Q: The target is a DUF4258 domain-containing protein: MKHYYDDVKGLGNVAVSRHAQARMADDGISQEVFERVLLNPIRPDIKDGMDVVWREREGLRIVILTDPTPNMGAVLVKTVYRVKPQANAVKSTR

The starting design is an 85-residue minibinder: MSEEELRREVRRLVKRLLDIVYKKRGLPPASEEEIDRVTDALLEGLKAGPAAAPKALFEGIENVSEEEFRLIGEVAHEAYEKYRQ

A model of the two together, with the target as the first chain:
Amino acid sequence: MKHYYDDVKGLGNVAVSRHAQARMADDGISQEVFERVLLNPIRPDIKDGMDVVWREREGLRIVILTDPTPNMGAVLVKTVYRVKPQANAVKSTR
Amino acid sequence: MSEEELRREVRRLVKRLLDIVYKKRGLPPASEEEIDRVTDALLEGLKAGPAAAPKALFEGIENVSEEEFRLIGEVAHEAYEKYRQ
Repeated sequence: MKHYYDDVKGLGNVAVSRHAQARMADDGISQEVFERVLLNPIRPDIKDGMDVVWREREGLRIVILTDPTPNMGAVLVKTVYRVKPQANAVKSTR
Repeated sequence: MSEEELRREVRRLVKRLLDIVYKKRGLPPASEEEIDRVTDALLEGLKAGPAAAPKALFEGIENVSEEEFRLIGEVAHEAYEKYRQ
């Protein structure tokens, strides 16, 4: 699986961690789906503290460590998982 | 620093990095051929610019942990500092 991406919109260079790759395999997330979400954001990334952002699209959450150590500008995909629908909220309108 | 001295210093950094990573993964040490290949890729990356240096290391070292990611960043930075001297 591809584990390094050049010049990703909004992030710069991006490495994909061993843990994220394992989660994609375990959760049946294809490289194609991952790349579509990573490379083509449709909304601003969500900040989670000072050094982590989430990139979400199509029910996929990519968790990114954005604290580039020391000067080289690369960021790391820490994990990737599907964001489950919380409930069938509207199905219970009855 | 001369080109030959630069390569020698960068190779030393690459060997140190690969030895640490492979030991942490329980693998045999990297071959001399692999060390040379990654060194040459890193030197090419340094010529292309500071952002290209980490790319060369990440392409040579797959499936990084968060700790390995930080170590690669440190090695890329050290290599770049030697390069710009």

How does it sit on the target?

A: The predictions find no convincing placement for it. Nothing here is made or tested, and structures and binding effects alike are computed. Each swap changes the binder, and each design is compared with the template, the best design so far.

Q: Would the binder bind better or worse after P54M, in helix 3?

A: Better, by prediction. The binder now takes up a definite position, with M54 against the target's M72 and A74. Methionine's long, flexible side chain plausibly reaches a nonpolar patch that proline cannot. This design becomes the template.

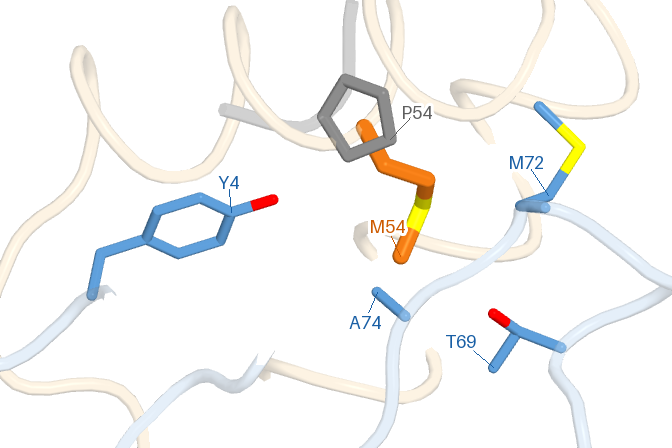
P54M, with the old side chain gray, the new one orange, and target Y4, T69, M72 and A74 blue. Only one of the repeated predictions is pictured each time, with dashes for its possible hydrogen bonds; the description keeps to bonds found in a majority of the models.

Q: What does K55L, next door, do to affinity?

A: It lowers predicted affinity sharply. K55 lies against target Y4 and forms a salt bridge with target D6, whereas the leucine design has no reliable placement. Leucine cannot pair with aspartate, so the charge probably matters.

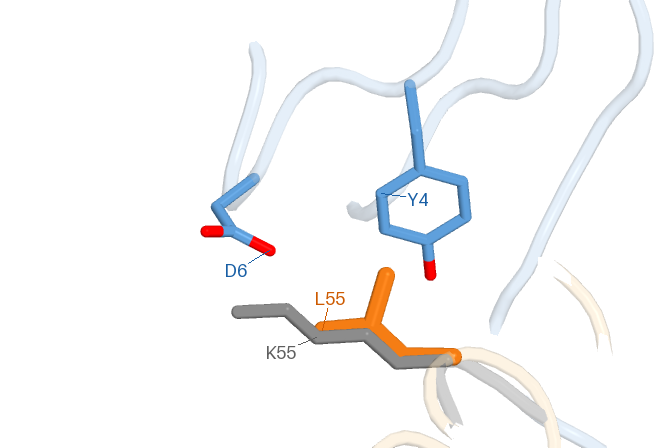
K55L, laid onto the earlier design's pose, with target Y4 and D6.

Q: Does F69H, in helix 4, make this a weaker binder?

A: Yes, it is expected to be much weaker. F69 rests on target T69, V75 and L76, and with histidine the docking becomes uncertain. A smaller, more polar ring seems a poor match for this largely nonpolar surface.

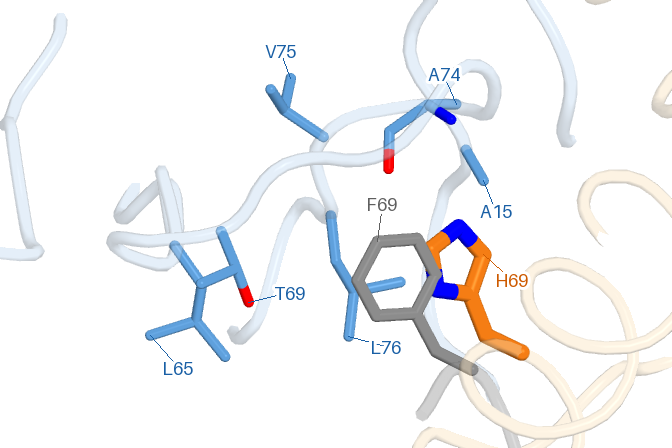
F69H with target A15, L65, T69, A74, V75 and L76.

Q: Does M54A reduce how well the binder holds on?

A: Yes, the modelled hold is reduced. Alanine removes most of the side chain that meets target M72 and A74, and the placement is again unclear. This suggests that methionine contributes packing of its own, beyond simply replacing proline.

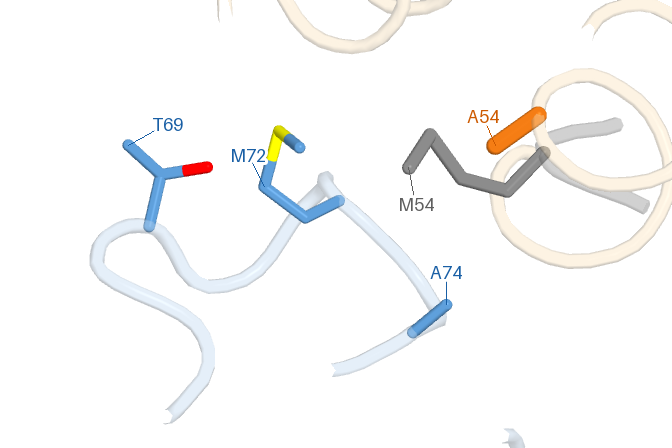
M54A with target T69, M72 and A74.

Q: Will R25Y in helix 1, with F69L and R70V in helix 4, let the binder engage more strongly?

A: No, far less strongly, the predictions say. In the template, R25 sits near the like-charged target R18, F69 covers its nonpolar patch, and R70 grazes target L65, D67 and T69. The new design finds no settled position, and the blame cannot be assigned to any one swap.

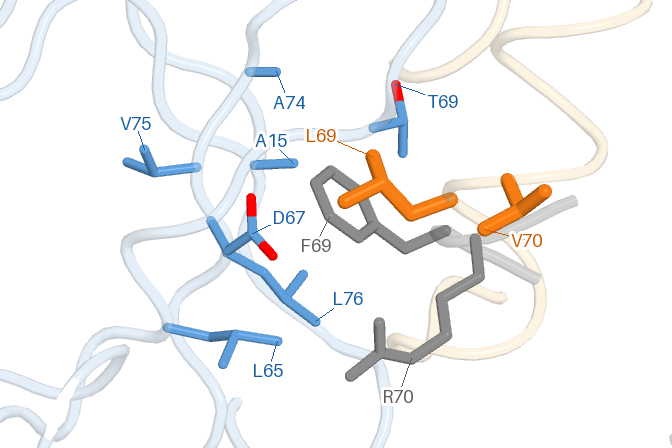
F69L and R70V with target A15, L65, D67, T69, A74, V75 and L76.

Q: Would F69S alone make the binder better?

A: Probably not; predicted binding looks far worse. Serine is small and polar, with little to lay across target V75 and L76, and no dependable pose emerges. As with histidine, the likely cause is the loss of a large hydrophobic side chain.

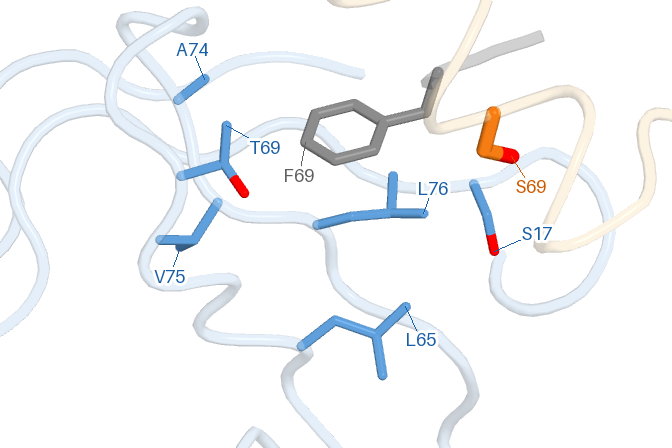
F69S with target S17, L65, T69, A74, V75 and L76.

Q: Is binding better or worse after V64F, in the loop between helices 3 and 4?

A: Worse, as computed. Both residues make a backbone-to-backbone hydrogen bond with target R18, and phenylalanine adds packing against target H3, A15, S17 and L76. The contacts do not explain the decline, but touching more of the target evidently guarantees nothing.

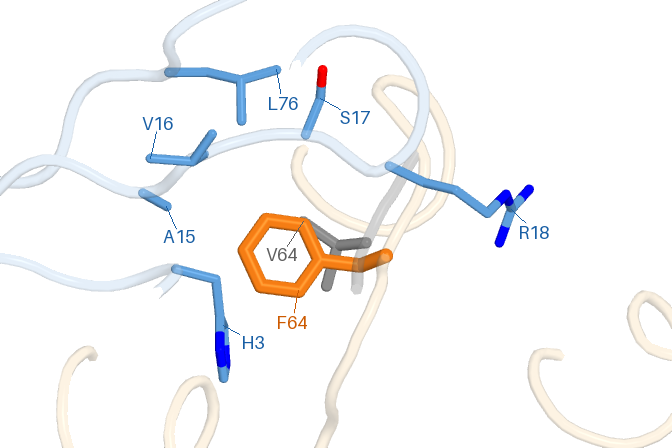
V64F with target H3, A15, V16, S17, R18 and L76.

Q: What does S65D, in the same loop, do to affinity?

A: It raises the expected affinity. Serine only brushes target R18, while aspartate lies against it and forms a salt bridge, the likely source of the gain. Elsewhere, the binder's F69 picks up target A74, and its K24 comes near the positive charge of target R18. This is the new template.

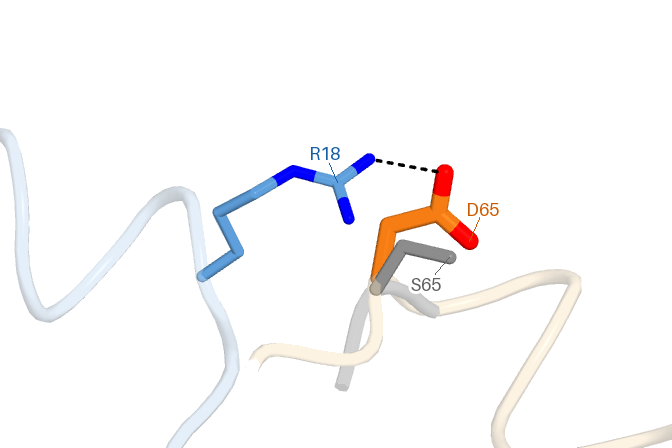
S65D with target R18.

Q: Does N63D, also in that loop, weaken the binder?

A: No, it is predicted to bind more strongly. Position 63 keeps its backbone hydrogen bond to target R18 and trades packing on that residue for a hydrogen bond to target Q21. Another negative charge near the arginine may also help. The template takes on D63.

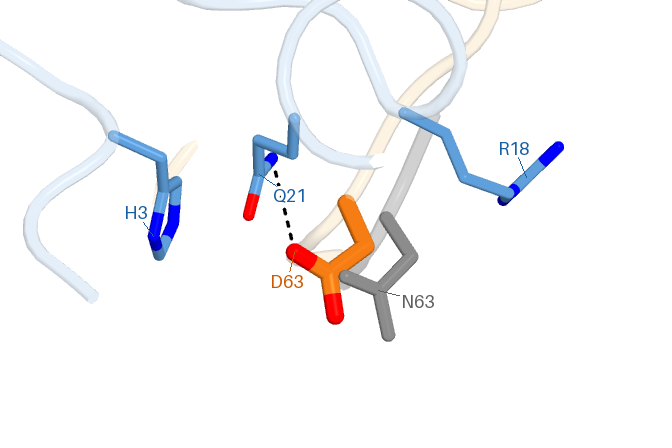
N63D with target H3, R18 and Q21.

Q: Do K24E, I61V and H77K together loosen the binder's hold?

A: No, the computed hold becomes firmer. In helix 1, K24E removes a positive charge near target R18, though the glutamate makes no lasting contact. Position 61, in helix 3, has no steady contact either way. In helix 4, H77 touches target P70, whereas K77 meets target M72, which the binder's A76 now leaves. Relieved repulsion is a plausible contributor, but no swap is isolated. All three enter the template.

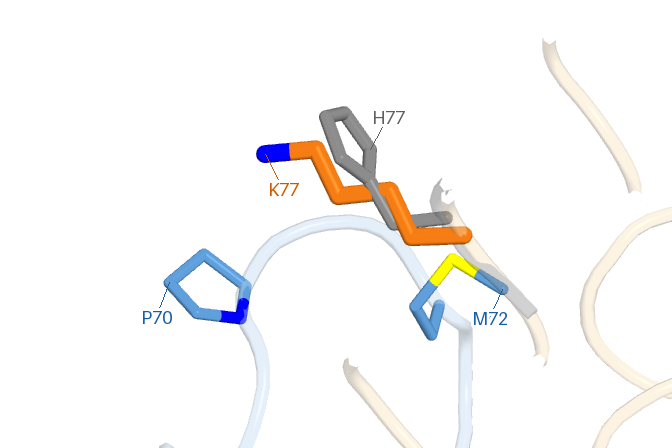
H77K with target P70 and M72.

Q: Will K55W let the binder engage the target more strongly?

A: No, the prediction is for much weaker engagement. Tryptophan might seem a good partner for target Y4, but it cannot replace lysine's salt bridge to target D6, and the binder loses its clear placement. Both uncharged replacements point toward a need for that charge pair.

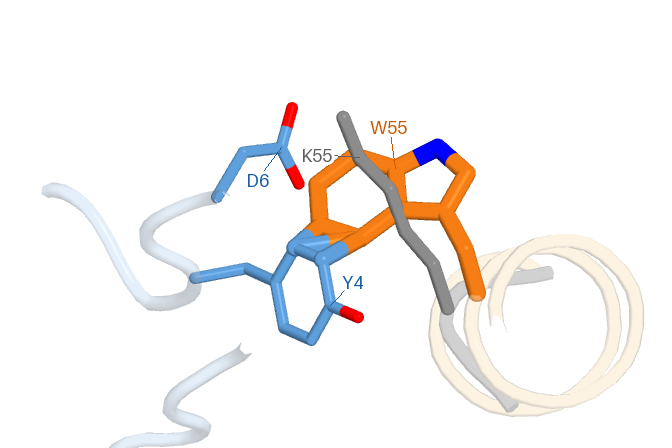
K55W with target Y4 and D6.

Q: Would E59Q, in helix 3, improve the binder?

A: Probably not; modelled binding looks about the same. Glutamate and glutamine both just skim target Y4, so the charge at this peripheral position seems to matter little. The template keeps E59.

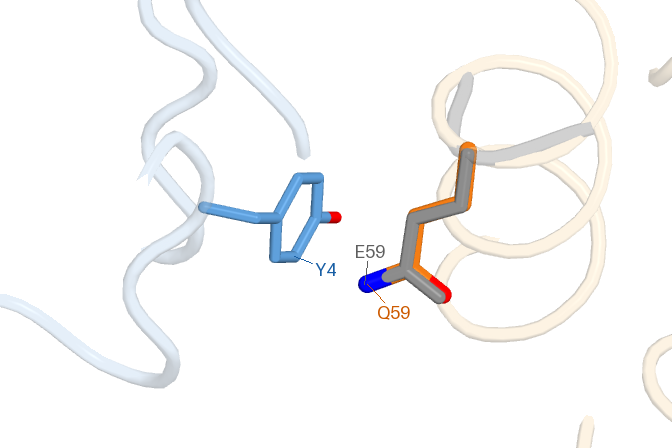
E59Q with target Y4.

Q: Would it bind better or worse with E68F, in helix 4?

A: Far worse, according to the predictions. E68 forms a salt bridge with target R18, while phenylalanine finds no steady partner. Other contacts shift too: M54 leaves target A74, and D63 swaps its backbone hydrogen bond to target R18 for packing. R25 moves away from that arginine, D65 bonds to the backbone of target H19, and R70 pairs with target D51, but these apparently do not compensate.

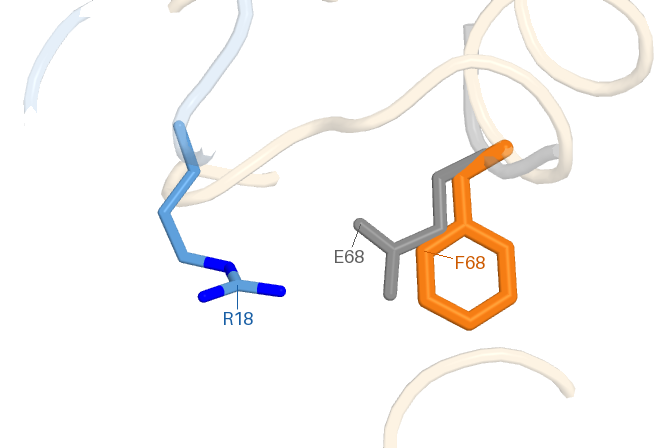
E68F with target R18.

Q: How does F58M, in helix 3, affect affinity?

A: Computed affinity falls steeply. Phenylalanine spans target H3, Y4 and A15, and methionine retains only Y4. The broad, rigid ring probably covers this surface in a way a slender chain cannot. A hydrogen bond gained between D63 and target Q21 does not rescue the design.

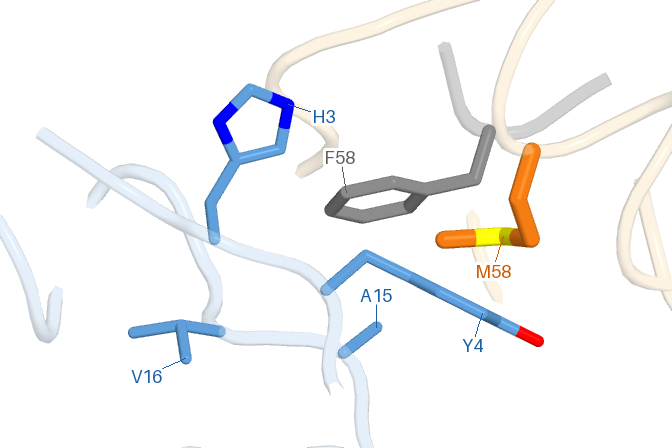
F58M with target H3, Y4, A15 and V16.

Q: Does E66P, at the start of helix 4, make a weaker binder?

A: Yes, a far weaker one in the predictions. E66 leans on target L65 and L76, presumably through the nonpolar stretch of its side chain. The proline design cannot be placed with confidence, perhaps because it loses that packing or constrains the backbone beside the loop.

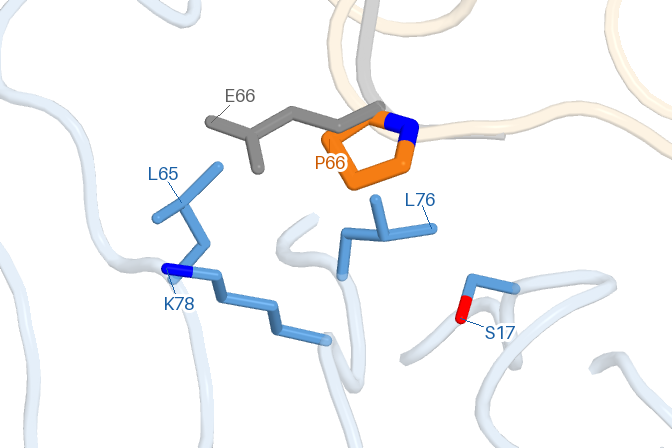
E66P with target S17, L65, L76 and K78.

Q: Does going back to serine with D65S reduce the hold?

A: Yes, the expected hold is reduced. The salt bridge and packing with target R18 dwindle to a glancing touch. M54 also leaves target A74, while both M54 and F69 gain target T69. The reversal supports the value of aspartate here, even with D63 and E24 present.

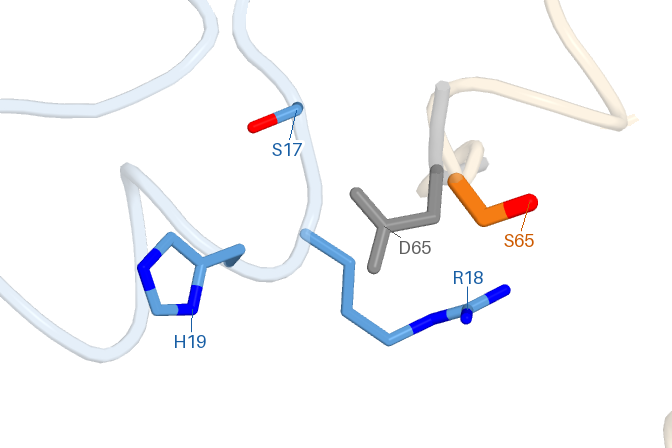
D65S with target S17, R18 and H19.

Q: Will D65R give stronger engagement?

A: No, modelled engagement is far weaker. A positive charge now faces target R18 in place of a salt bridge. That arginine also loses its bridge to E68 and its hydrogen bond to the backbone of D63, although R25 no longer crowds it and A76 regains target M72. Serine only removes an attraction, while arginine adds repulsion, which may explain the larger drop.

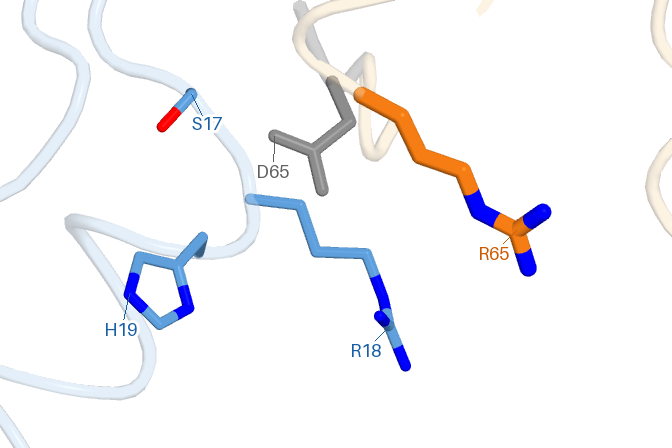
D65R with target S17, R18 and H19.

Q: Would R25K, M54Q and E68L together make the binder better?

A: Probably not; computed binding looks much worse, and no trustworthy pose remains. Lysine keeps the positive charge at position 25, glutamine puts a polar group where methionine meets target M72 and A74, and leucine cannot form the salt bridge to target R18. The latter two are plausible culprits, but their effects are not separated.

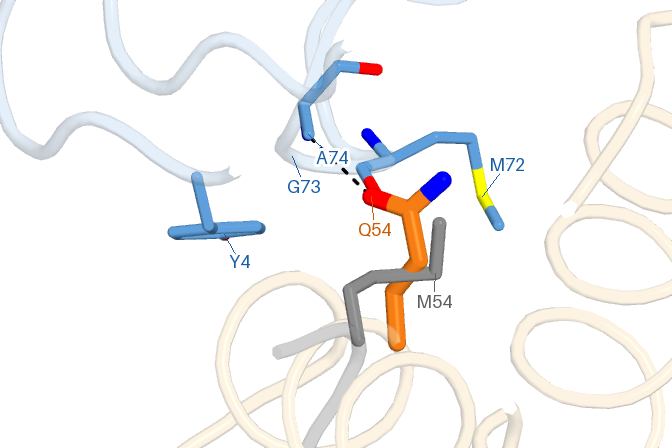
M54Q with target Y4, M72, G73 and A74.

Q: Which design comes out best overall?

A: The template carrying K24E, P54M, I61V, N63D, S65D and H77K. It is predicted to bind far better than the start, with a confidently modelled interface. Its sequence is: MSEEELRREVRRLVKRLLDIVYKERGLPPASEEEIDRVTDALLEGLKAGPAAAMKALFEGVEDVDEEEFRLIGEVAKEAYEKYRQ

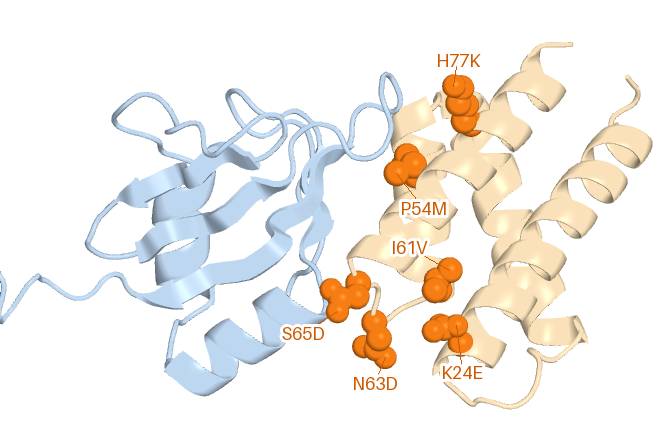
The whole final complex, with the target pale blue, the binder pale orange, and side chains that differ from the start as orange spheres.

Q: So what does this target want from a binder?

A: The predictions favor substantial hydrophobic side chains at three binder positions. M54 lies on target M72 and A74, F58 covers target H3, Y4 and A15, and F69 sits among target A15, P68, A74, V75 and L76. Around them, P50 and K77 also meet target M72, and E66 rests on target L65 and L76.

They also favor matched charges. The binder's K55 pairs with target D6 while lying against target Y4. Target R18 is best met by an acidic stretch, with salt bridges from D65 and E68 and hydrogen bonds from the backbones of D63 and V64.

The predictions disfavor smaller or more polar side chains at the three hydrophobic positions, loss of charge at binder positions 55, 65 or 68, and especially at 65 a switch to positive charge. They also argue against proline at 66 and a bulky ring at 64, even though that ring adds contacts.